Researcher: The target is a CSD domain-containing protein from Streptomyces, with this sequence: MDGRSKGFVHSFNRAGGYGFVVPLGSEEQIWFSAEDIEGEDRALSEGQQVSFVLVLGDGRFEAKELRA

The starting binder is a nanobody: QVQLVESGGGLVQPGGSLRLSCVASGFTFNPNTQIMSGWFRQAPGKEREGLSQITSGGGGSTSYSDSVKGRFTISRDNAKNTVYLQMNSLKPEDTAVYYCARVDDDLITFAVAFYWGQGTQVTVSS

Where do they meet?

Modeller: Every structure and binding effect described here is a computational prediction, not a measurement. Numbering is sequential along each chain, not by an antibody scheme. The nanobody covers a hydrophobic patch on the target's strands, including P23, I30, L54, V55, L56 and F61, using its M36, F40, F114 and nearby residues. Its CDR3 also reaches target S5, K6 and L24.

Researcher: Taking the best design so far as the reference, does V112F make this nanobody a better binder?

Modeller: No, it is predicted to be no different. In CDR3, valine rests against target P23 and shares a backbone hydrogen bond with L24. Phenylalanine keeps P23 and adds S26 but loses that bond, possibly an even trade.

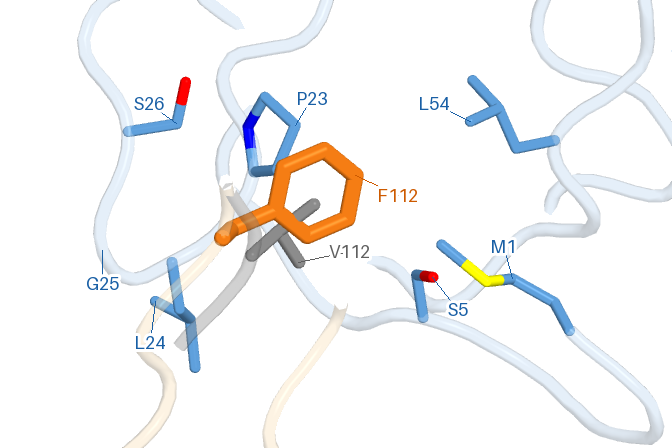
V112F near target P23, L24 and S26, with the old side chain gray, the new one orange and target residues blue. Each close-up shows one of several predicted models, with close polar atoms joined by dashes; the discussion ignores those that don't recur across predictions.

Researcher: Does D105Y weaken or strengthen the association?

Modeller: Neither, as modelled. The CDR3 aspartate hydrogen-bonds to target S5, whereas tyrosine lies against G3 and L54. Binder F110 gains contact with target S5 and a backbone bond with K6, and binder A111 meets target L24, yet the reference stands.

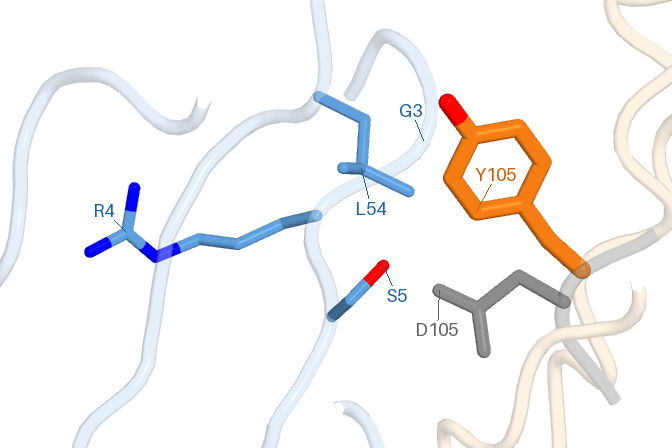
D105Y beside target G3, S5 and L54.

Researcher: Does M36W with F110W favour or disfavour binding?

Modeller: The pair is predicted to disfavour it. In the reference, M36 in CDR1 contacts target L54, V55, L56 and F61, while F110 in CDR3 contacts K6 and L24. The mutant cannot be placed reliably, so its contacts offer no explanation, and neither tryptophan can be singled out.

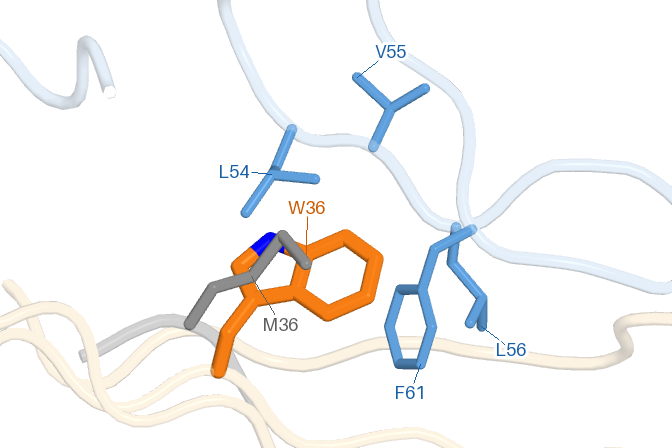
M36W with target L54, V55, L56 and F61.

Researcher: What's the likely effect of D105I?

Modeller: A predicted gain in binding, and this mutant becomes the reference. Isoleucine gives up the hydrogen bond to target S5 and only grazes G3, R4 and S5. Binder F110 and A111 gain the same contacts as with tyrosine, so those alone cannot explain the gain. Perhaps a branched, nonpolar residue suits the loop's shape better than aspartate or a large ring.

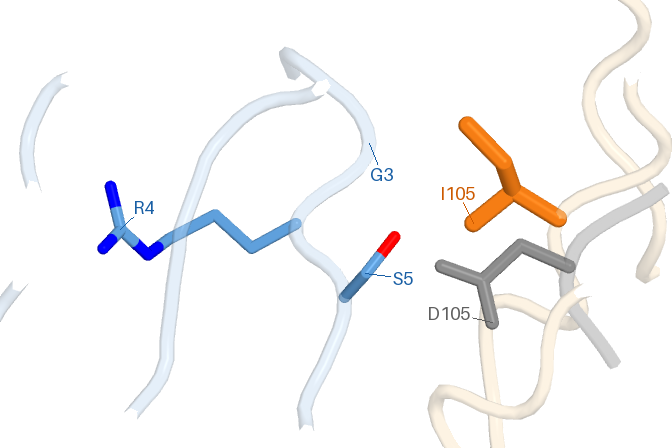
D105I beside target G3, R4 and S5.

Researcher: How does M36F change affinity?

Modeller: It is expected to lower it. Methionine reaches target L54, V55 and F61, while phenylalanine retains only L54. Both are hydrophobic, but a rigid ring probably follows this surface less well than a flexible chain.

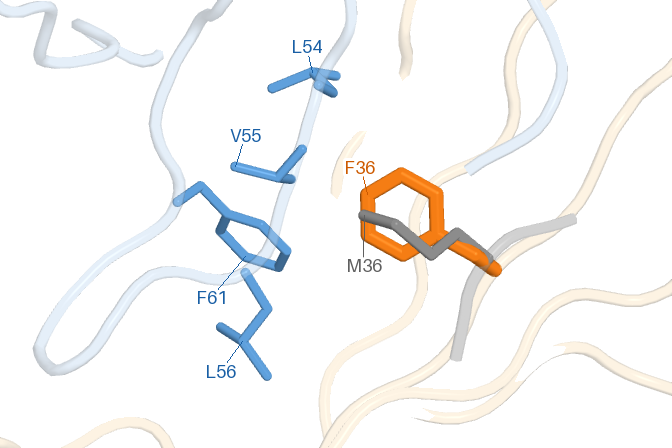
M36F with target L54, V55 and F61.

Researcher: Does A111M make a better binder?

Modeller: No, predicted binding is about the same, so alanine stays. This CDR3 residue already touches target L24, and methionine extends the contact to G25. Covering more of that loop seems to add little.

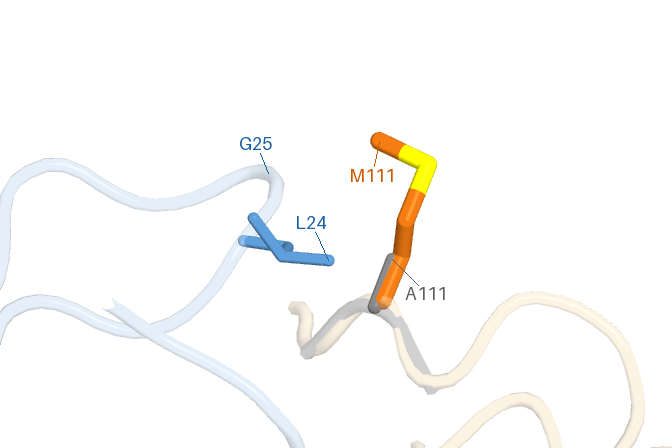
A111M beside target L24 and G25.

Researcher: Does V103A weaken or strengthen the association?

Modeller: It strengthens it in the prediction, and joins D105I in the reference. Both side chains at this CDR3 position contact target F61, and binder V112 loses its contact with target L54. The contacts don't explain the gain, though a smaller residue may let F61 settle more comfortably.

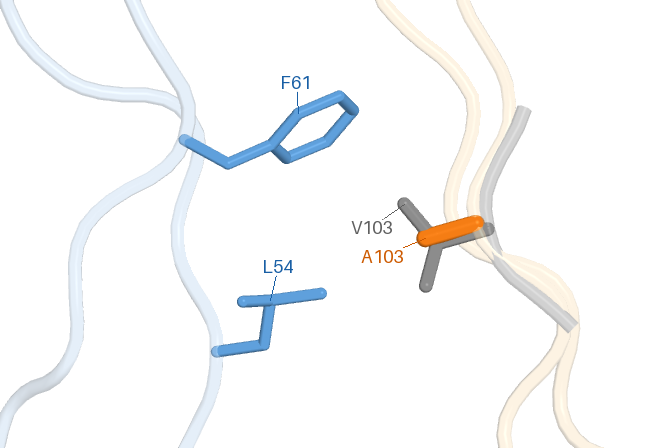
V103A near target L54 and F61.

Researcher: Comment on whether M36Y favours or disfavours binding.

Modeller: It strongly disfavours predicted binding. Tyrosine keeps target L54 and hydrogen-bonds to D2, but abandons methionine's contacts with V55 and F61. As with phenylalanine, the ring appears to fit the hydrophobic patch poorly, and a new polar bond does not compensate.

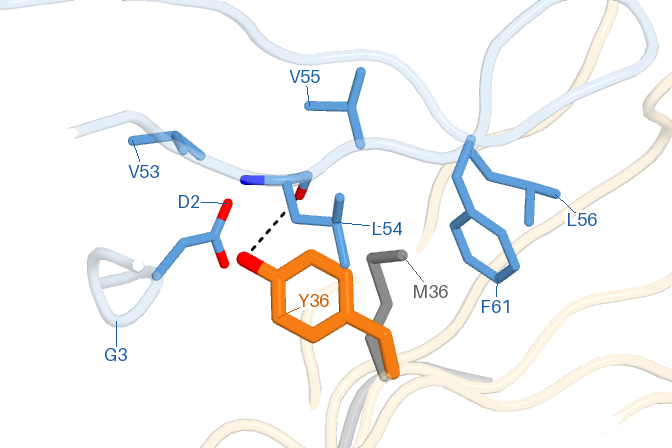
M36Y with target D2, L54, V55 and F61.

Researcher: What's the likely effect of M36L together with A101V?

Modeller: A gain in computed binding, so both enter the reference. Leucine preserves methionine's contacts with target L54, V55 and F61, and valine in CDR3 touches F61 as alanine does. The branched side chains may fill the same space more snugly, but their contributions cannot be separated.

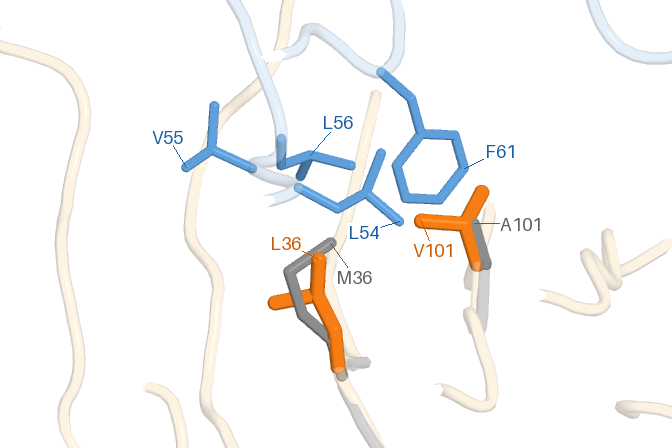
M36L and A101V with target L54, V55 and F61.

Researcher: How do Q34F and Q53R together change affinity?

Modeller: They are predicted to lower it. Q34 in CDR1 hydrogen-bonds to the target backbone at M1 and G3, and Q53 in CDR2 does so at L56. Phenylalanine instead leans on target D2 and G3, and arginine still touches L56, but those bonds disappear. Their loss plausibly outweighs binder I105's added contacts with target G3 and L54.

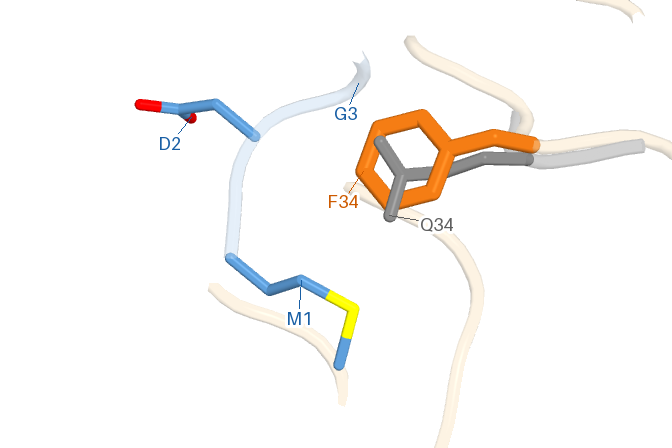
Q34F beside target M1, D2 and G3.

Researcher: Does L36P with F110Y make a better binder?

Modeller: No, a far worse one by prediction. Leucine's hold on target L54, V55 and F61 shrinks to proline's glancing contact with F61, and binder F40 and W116 lose contacts too. Tyrosine preserves phenylalanine's interactions with target S5 and K6. That points to proline, which can distort a backbone, although this mutant doesn't isolate it.

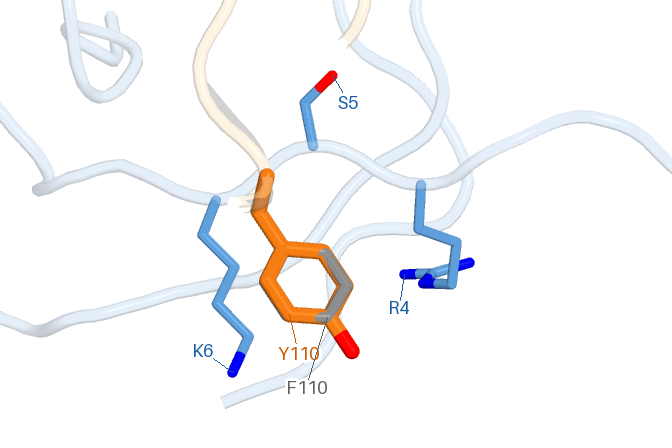
F110Y beside target R4, S5 and K6.

Researcher: Does V112Q weaken or strengthen the association?

Modeller: It greatly weakens the modelled association. Glutamine keeps valine's contact with target P23 and backbone bond with L24, and adds a hydrogen bond to S5. However, binder F110 loses its backbone bond with target K6. The polar side chain may disturb that neighbouring pairing in a way nonpolar ones avoid.

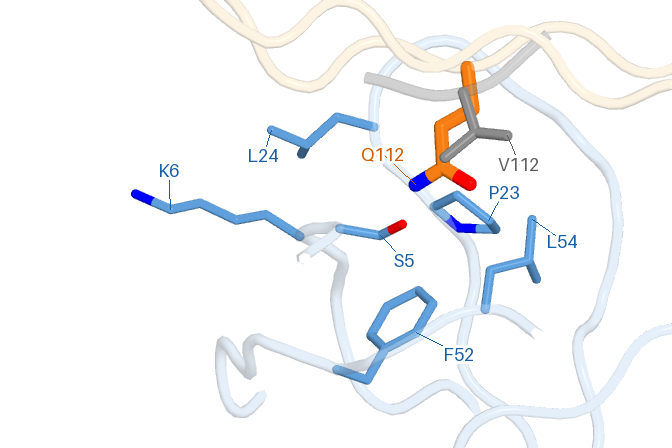
V112Q with target S5, K6, P23 and L24.

Researcher: Does F110G favour or disfavour binding?

Modeller: Neither, according to the prediction, so the reference is unchanged. Glycine loses the ring's packing against target S5 and K6 but keeps the backbone bond with K6, while binder L107 picks up target G3. The backbone may matter more here than the side chain.

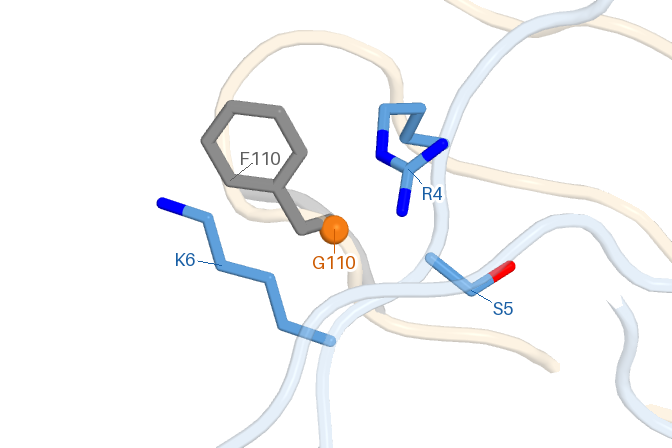
F110G beside target R4, S5 and K6.

Researcher: What's the likely effect of G38R with R102Y?

Modeller: A large loss in predicted binding. G38 in CDR1 only brushes target L56, as R102 in CDR3 does F61. The new arginine presses against F61, while tyrosine finds no lasting contact. Binder L36 loses target V55, and binder F40 loses L56 and G59. Bulk replacing glycine may push the surfaces apart, but either replacement could be responsible.

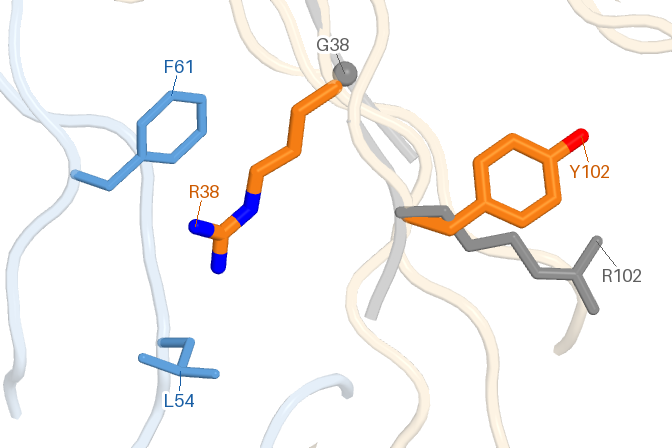
G38R and R102Y near target L54 and F61, with the old binder overlaid on the new pose.

Researcher: How do V101Y and F110Q together change affinity?

Modeller: They are expected to leave it about unchanged, and neither is kept. Tyrosine still contacts target F61, and glutamine retains the S5 and K6 interactions while adding R4. Binder R48 gains a salt bridge with target E28, but binder L36 loses V55 and F61, among other shifts. Gains and losses may cancel.

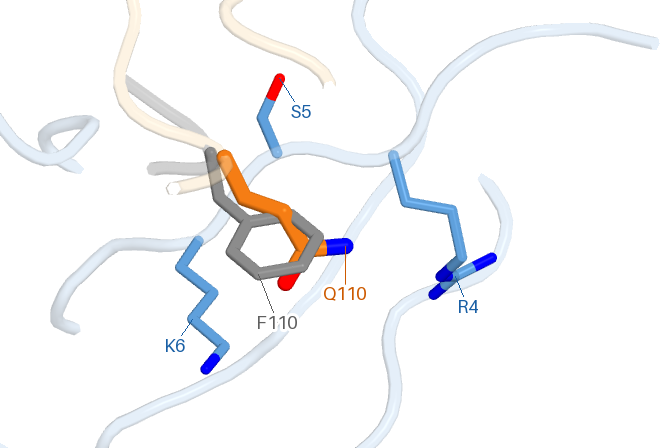
F110Q beside target R4, S5 and K6.

Researcher: Does A103H make a better binder?

Modeller: No, it is predicted to be far worse. Alanine sits against target F61, whereas the histidine mutant has no dependable bound structure to inspect. Since alanine also outperforms valine, limited room is a reasonable inference.

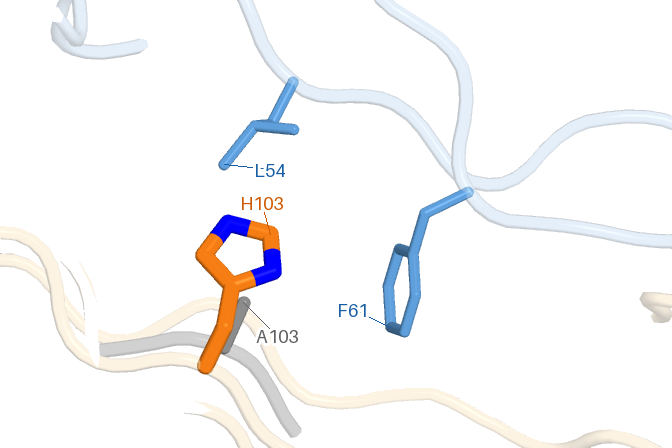
A103H with target L54 and F61.

Researcher: Which design is best overall?

Modeller: The one carrying M36L, A101V, V103A and D105I. It is predicted to bind far better than the start, with a confidently modelled interface. Its sequence is: QVQLVESGGGLVQPGGSLRLSCVASGFTFNPNTQILSGWFRQAPGKEREGLSQITSGGGGSTSYSDSVKGRFTISRDNAKNTVYLQMNSLKPEDTAVYYCVRADIDLITFAVAFYWGQGTQVTVSS

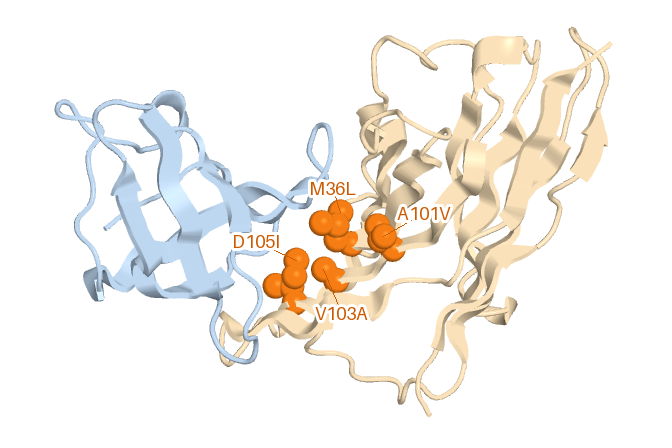
The whole final complex, with the target pale blue, the binder pale orange and side chains differing from the start as orange spheres.

Researcher: What does this target want from a binder?

Modeller: The predictions favour closely fitted hydrophobic cover over target L54, V55, L56 and F61. On the binder, that means an aliphatic residue at 36, best as leucine paired with valine at 101, and a small alanine at 103. Binder F40, F114 and W116 supply aromatic packing, though no mutant tests them.

Around that core, they favour isoleucine at binder position 105, a nonpolar residue at 112, and glutamines at 34 and 53 that bond to the target's backbone. CDR3's backbone pairs with target K6 and L24, while side chains at binder 110 and 111 appear more forgiving.

They disfavour rings at 36, bulk at 103, glutamine at 112, and G38R combined with R102Y. An extra contact is no assurance of better predicted binding, especially when it displaces an existing one.